Target, a DUF1801 domain-containing protein from the Bacteroidota/Chlorobiota group: MPLSKRMPAAARQLESKRTGTFDDLLRQRPPELQEIALRLRALVWAAFPKSQETIWPTGWRMALYKEHAETCGIQVNNGYCNLYFMRGAELPDPDGLLVGTGKKIRHVKVRSIEELEQLSPLLKKLLRQAKKLAKGKEG

Starting nanobody: EVQLVESGGGLVQPGGSLRLSCAASGGISLLDVIGWFRQAPGKEREFVAAIQFFFGKTAYADSVKGRFTISADNSKNTAYLQMNSLKPEDTAVYYCAKLDNGRFTDWGQGTLVTVSS

Structure prediction before any mutation:
């Protein structure tokens, strides 16, 4: 039976923990960032009500949402939150909201409640398109 | 529950190349970290390389830097270890594992790499 191995120093910056609740992402954050994160979560739940939520409260500071595959995520950073789309490169994005350098993953950065209110109708549209992709059962 | 299966080991001459695969099944996430370790007879299992798929971050042991490259195909839930410029000192059973709360666990069965003339 192999024994667990402590994470080596060379790999420390890759560390993440897969334990916690959504409230753990909010802890010690300014009230505005907490509200942004909660409202993004409500938008995600509206599009993916049956998704499994997993929380990565340190290191990555993310909530990930999975039905058949991971579909989207919410990251709480210093000064902003990101809404990630795991298949963002495949989403129609006529307003140019999606940012990212990877092959598939894109995100939208939200810096304030005012910005979130302006973006919310567009984010709802993006999330509906992401739901359509997930129903195609390819990820 | 995740199951990891290594493949791609074999016999190769010094200076040769091999590519190992670590196929994951079950509950794997893009934020998970997959690591490669190796164990020569009578020695402790030592770190080789690790990758985190979501942000594309990698780490390597000093002894393999510049010779080995870890990569991932998240559509196949598979991590790869490209091993170039192999030396007899690279002879070992190679294992992959998933990082869980600061420790690597969920080890695969291993794949043997023998570097010999």
């Amino acid at each position: 039976m192999p024994l667990s191995k402590r994470m080596p120093a060379a790999a420390r910056q890759l560390e993440s923990k897969r334990t916690g609740t959504f409230d753990d992402l909010l802890r010690q954050r300014p009230p505005e960032l907490q509200e942004i994160a909660l409202r993004l979560r409500a938008l995600v739940w509206a599009a993916f009500p049956k998704s499994q939520e997993t929380i990565w409260p340190t290191g990555w500071r993310m909530a990930l949402y999975k039905e058949h595959a991971e579909t989207c995520g919410i990251q709480v950073n210093n000064g902003y939150c990101n809404l990630y789309f795991m298949r963002g490169a495949e989403l129609p994005d006529p307003d140019g909201l999606l940012v990212g350098t990877g092959k598939k993953i894109r995100h939208v950065k939200v810096r304030s409640i005012e910005e979130l209110e302006q973006l919310s109708p567009l984010l709802k549209k993006l999330l509906r398109q992401a739901k359509k992709l997930a129903k195609g059962k390819e990820g | 529950e995740v199951q990891l299966v290594e493949s791609g080991g074999g016999l190769v001459q010094p200076g040769g190349s091999l590519r190992l695969s670590c196929a994951a099944s079950g509950g794997i996430s893009l934020l998970d970290v997959i690591g490669w370790f190796r164990q020569a007879p009578g020695k402790e299992r030592e770190f080789v390389a690790a990758i985190q798929f979501f942000f594309g971050k990698t780490a390597y042991a000093d002894s393999v830097k510049g010779r080995f490259t870890i990569s991932a195909d998240n559509s196949k839930n598979t991590a790869y270890l490209q091993m170039n410029s192999l030396k007899p000192e690279d002879t070992a059973v190679y294992y992959c594992a998933k990082l869980d709360n600061g420790r690597f666990t969920d080890w695969g069965q291993g794949t043997l790499v023998t570097v010999s003339s």

The site on the target took in its N-terminal stretch from L3 to T19, mostly loop and rich in basic residues, with Q13 and L14 in a helix. It continued across strands bearing W56, M62, L64, Q75 and Y84, and loops carrying W60, E70, M86 and K103 to I105. Numbering is sequential along each chain, not by an antibody scheme.

All structures and binding outcomes here were computed, not measured. The starting nanobody, the first working design, could not be placed reliably on the target.

## Variant 1: L30G

L30G in CDR1 scored level with the start, which remained the working design. Neither leucine nor glycine gave a dependable pose, so there were no contacts to compare.

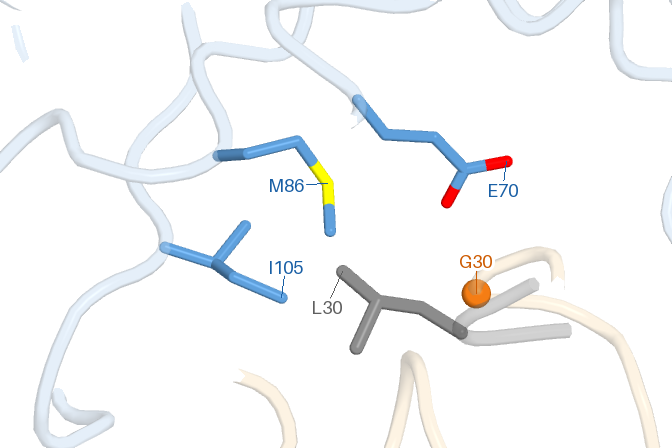
L30G near target E70, M86 and I105, with the old side chain gray, the new one orange and target residues blue. In every panel, a dashed line is a polar contact in that particular model; the text counts only contacts that most of the models share.

## Variant 2: L99Y

L99Y in CDR3 made a far better predicted binder and became the working design. A defined pose emerged, with the tyrosine lying against target M7 and E15 and hydrogen-bonding to E15. A ring tipped with a hydroxyl probably suited this mixed polar and nonpolar spot in a way leucine could not.

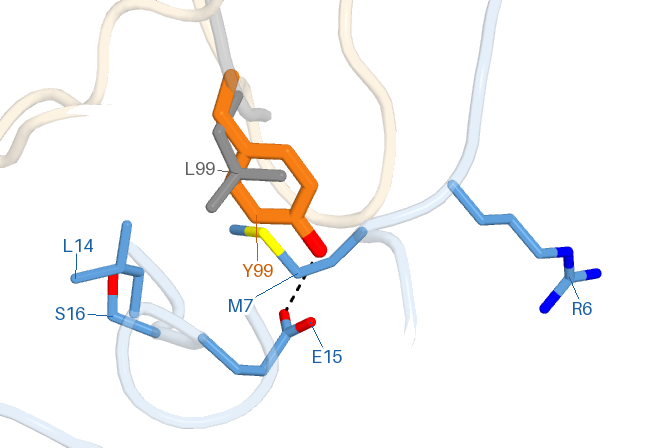
L99Y with target M7, E15 and S16.

## Variant 3: F54L

F54L in CDR2 came out far behind in the prediction. Phenylalanine had touched target M62, Y84, M86 and I105, whereas leucine kept only M62 and I105, apparently too short to span the patch. Binder F55 also lost target M62, though binder K57 picked up target L14.

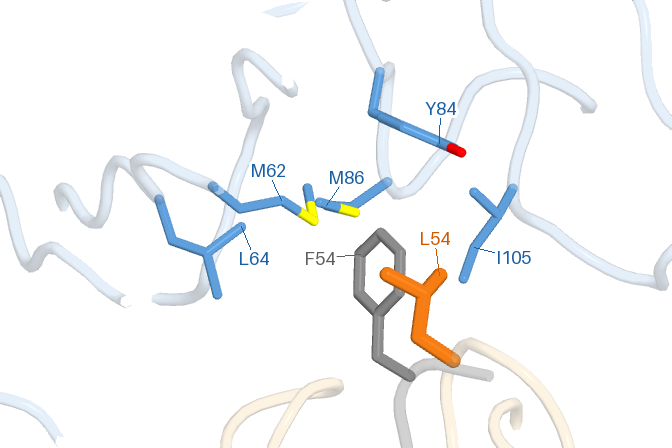
F54L with target M62, Y84, M86 and I105.

## Variant 4: L31F

L31F in CDR1 scored far below the working design. Leucine had nestled against target W56, W60, M62 and L64, and with phenylalanine the model no longer settled on a pose. The cluster was hydrophobic, but a broad, rigid ring may have been the wrong shape for it.

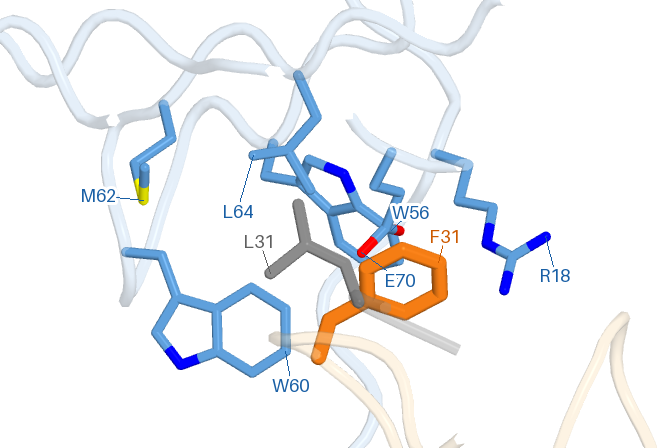
L31F with target W56, W60, M62 and L64.

## Variant 5: F55I and Y99R

Together, F55I in CDR2 and Y99R in CDR3 were computed to be strongly unfavorable. Binder F55 had rested on target W60 and M62, and Y99 on target M7 and E15. With both rings gone no reliable pose remained, and the blame could not be assigned to either mutation.

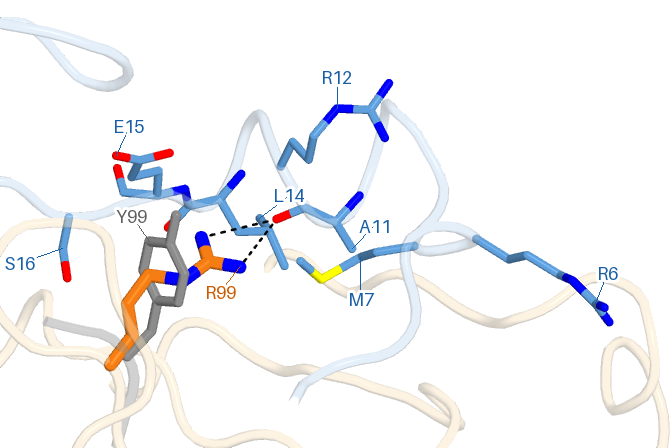
Y99R with target M7, E15 and S16.

## Variant 6: K57F

K57F in CDR2 gave a poorer predicted binder. Lysine had lain against target W60, and phenylalanine kept that contact while adding target L14. The extra hydrophobic packing did not account for the setback.

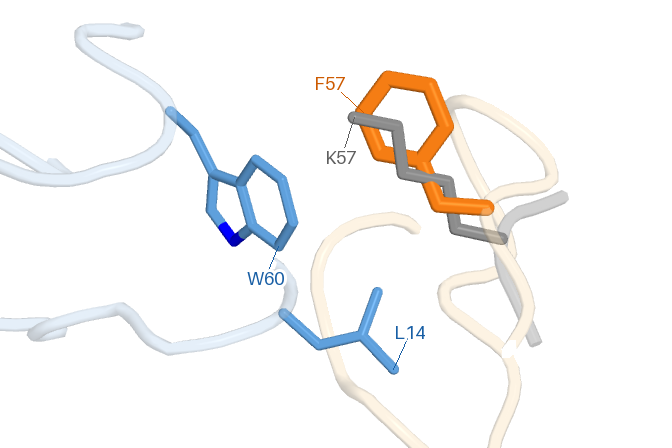
K57F with target L14 and W60.

## Variant 7: L31M and F54M

L31M in CDR1 with F54M in CDR2 came out ahead in the prediction, and both were carried forward. Binder M31 kept target W56, W60 and M62 but gave up L64, while M54 held all of phenylalanine's partners. Long, flexible methionines may have molded to these surfaces, though neither was tried alone.

Elsewhere, binder F37 gained target P8, and Y99 and R103 formed hydrogen bonds to the backbone of target S16 and S4, respectively. The losses included a salt bridge from binder D32 to target R18.

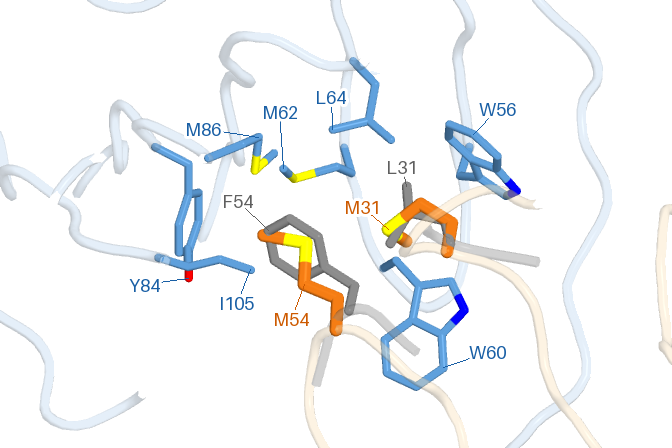
L31M and F54M with target W56, W60, M62, Y84, M86 and I105.

## Variant 8: Y99L

The reversion Y99L was expected to be a much weaker binder. Leucine still touched target M7 but lost E15 and the hydrogen bond to the S16 backbone, and binder D100 lost its salt bridge to target R18. Nonpolar contact with M7 alone seemed insufficient, even with the new methionines in place.

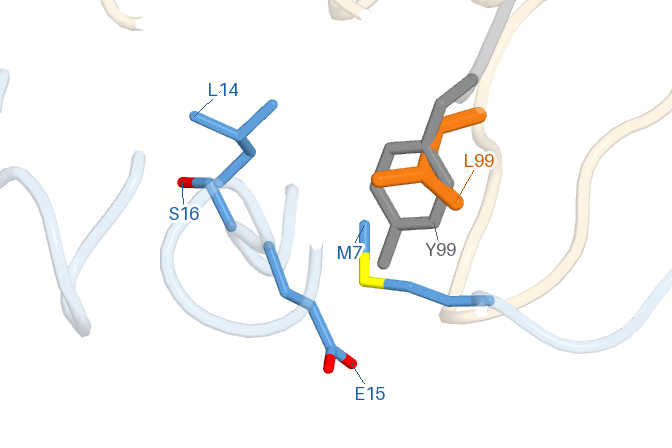
Y99L with target M7, E15 and S16.

## Variant 9: F55Y

F55Y scored far below the working design. Phenylalanine now sat against target W60 and Y84, and adding just a hydroxyl left the complex without a trustworthy pose. There may have been no room, or no hydrogen-bonding partner, for a polar tip.

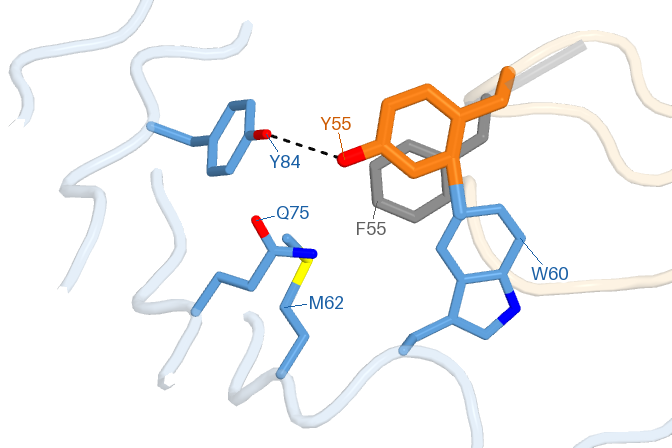
F55Y with target W60, M62, Q75 and Y84.

## Variant 10: Y99V and R103D

The CDR3 pair Y99V and R103D made a much poorer predicted binder. Valine kept only target M7. Binder R103 had hydrogen-bonded to target S4 and lain along S4 and K5, uncomfortably near the positive R6; aspartate touched only R6. Removing that repulsion did not rescue the pair, and the loss of tyrosine may have been enough to explain the result.

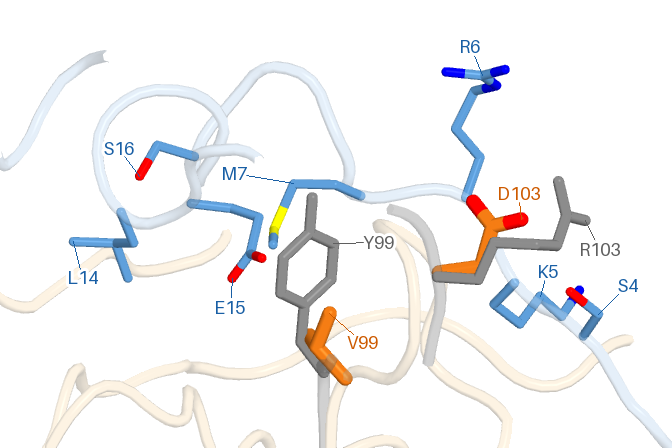
Y99V and R103D with target S4, K5, R6, M7, E15 and S16.

## Variant 11: A59L

A59L in CDR2 was computed to be highly unfavorable. Alanine had touched target A11, and leucine reached A10 as well. However, the pose shifted, with binder F37 losing target K5 and P8, and binder F47 losing target A10. The added bulk probably wedged the framework away.

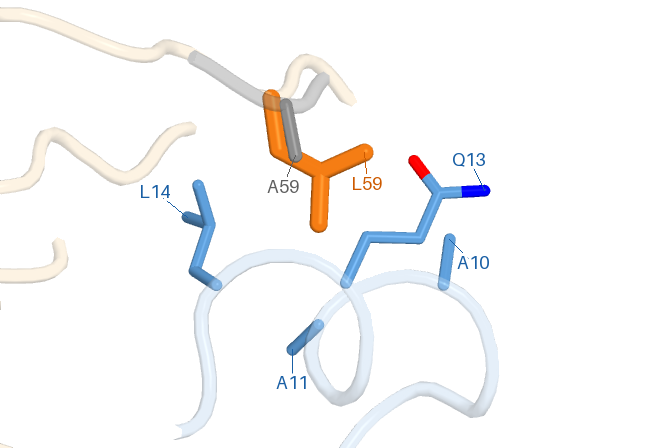
A59L with target A10, A11 and L14.

## Variant 12: L30Q

L30Q scored above the working design and replaced it. Like leucine, glutamine touched target M86 and hydrogen-bonded through its backbone to target E70, so its own contacts did not explain the gain. The new packing lay elsewhere: binder F55 on target Q75, and framework residues D73 and S75 on target K103 and K104, respectively.

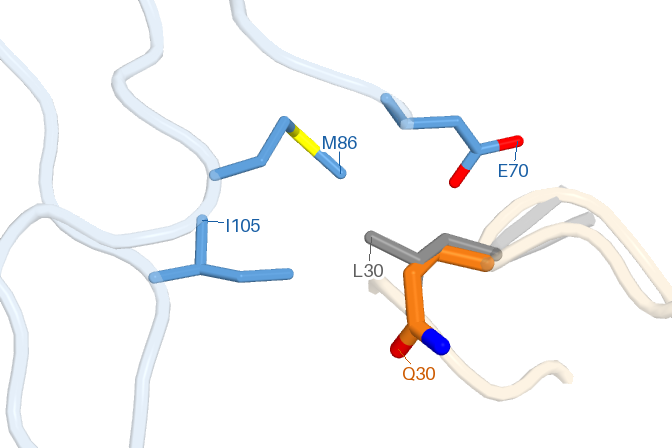
L30Q with target E70, M86 and I105.

## Variant 13: F104H

F104H in CDR3 fell far behind in the prediction. Phenylalanine had lain against target K5 and M7, with a backbone-to-backbone hydrogen bond to K5, but histidine touched only S4. Binder V33, F37 and F47 also lost target M7, P8 and A10, respectively. A smaller, more polar ring apparently could not hold the target's N-terminal loop in place.

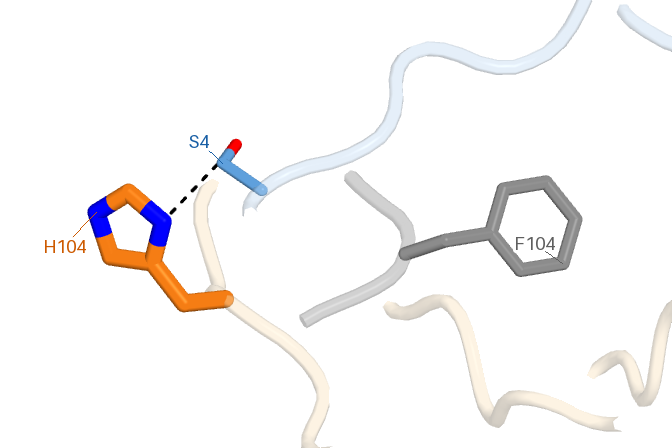
F104H near target S4, with the old binder superimposed on the new pose.

## Variant 14: A59T

A59T was expected to be a far weaker binder. Threonine kept target A11, added A10 and L14, and hydrogen-bonded to the A10 backbone. Yet binder V33 lost target M7, and D100 and N101 no longer packed against target R18. As with leucine, a larger side chain seemed to buy local contacts at the expense of the wider fit.

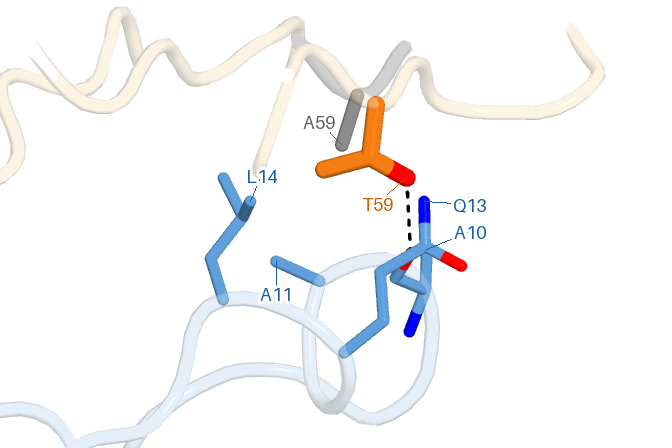
A59T with target A10, A11 and L14.

## Variant 15: V33L and F104D

V33L in CDR1 combined with F104D scored far below the working design. Valine had touched target M7 and L14, while leucine kept only L14. Aspartate made no lasting contact in place of phenylalanine's hold on target K5 and M7. Both positions thus let go of M7, although their separate costs were unknown.

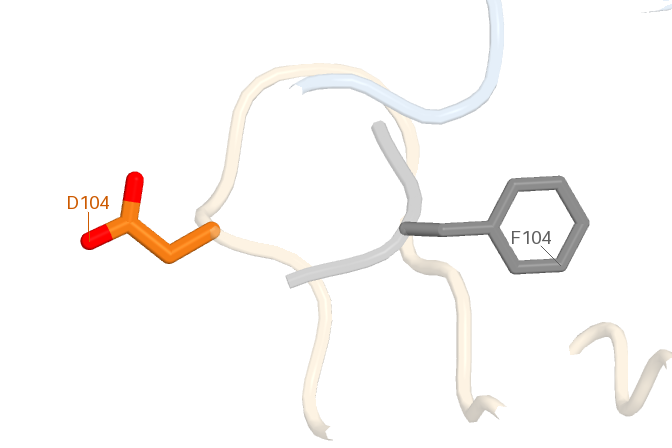
F104D, with the old binder superimposed on the new pose.

## Variant 16: F55Q and F104M

F55Q with F104M gave a much poorer predicted binder. One ring had covered target W60, Q75 and Y84, the other target K5 and M7, and without them no credible pose was found. Either mutation, or both, could have been responsible.

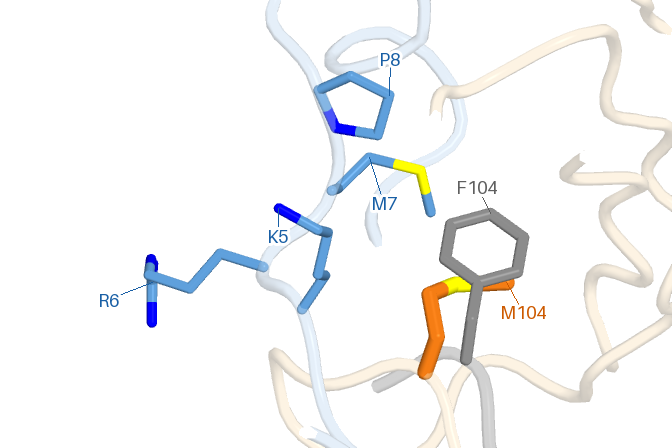
F104M with target K5, R6, M7 and P8.

## The resulting design

The best design was variant 12, carrying L30Q, L31M, F54M and L99Y. It scored far above the start and had a confidently predicted interface.

Its sequence: EVQLVESGGGLVQPGGSLRLSCAASGGISQMDVIGWFRQAPGKEREFVAAIQFMFGKTAYADSVKGRFTISADNSKNTAYLQMNSLKPEDTAVYYCAKYDNGRFTDWGQGTLVTVSS

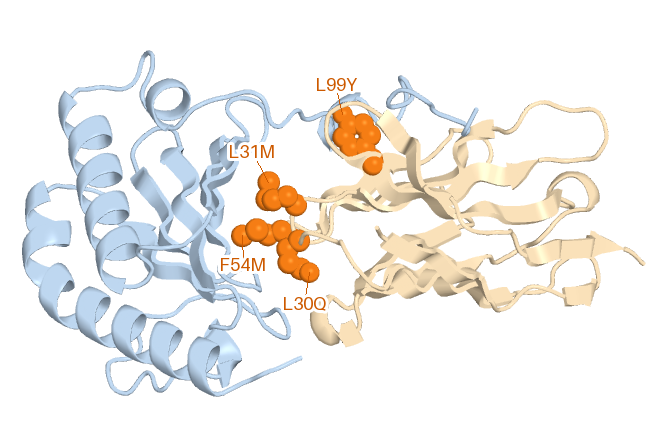
The final complex, target pale blue and binder pale orange, with side chains that differ from the start as orange spheres.

## What the target wanted

The predictions favored a binder that held two regions together. On the target's N-terminal stretch, binder Y99 supplied both packing on M7 and a hydrogen bond, while F104 lay against K5 and M7. Binder D100 paired with target R18, and framework residues F37, R45, F47 and W107 lined the segment from target L3 to A11.

On the hydrophobic surface around target W60, M62 and Y84, the predictions favored flexible methionines at binder positions 31 and 54, as a pair, with an unmodified phenylalanine ring at 55. Glutamine was preferred to leucine at 30, lysine to phenylalanine at 57, and small alanine to either replacement at 59.

They disfavored a ring at binder position 31, leucine at 54, added bulk at 59, and every tested replacement of F55, Y99 or F104, though several of those came only in pairs. Extra contacts at one residue were a poor guide to predicted binding when the rest of the interface loosened.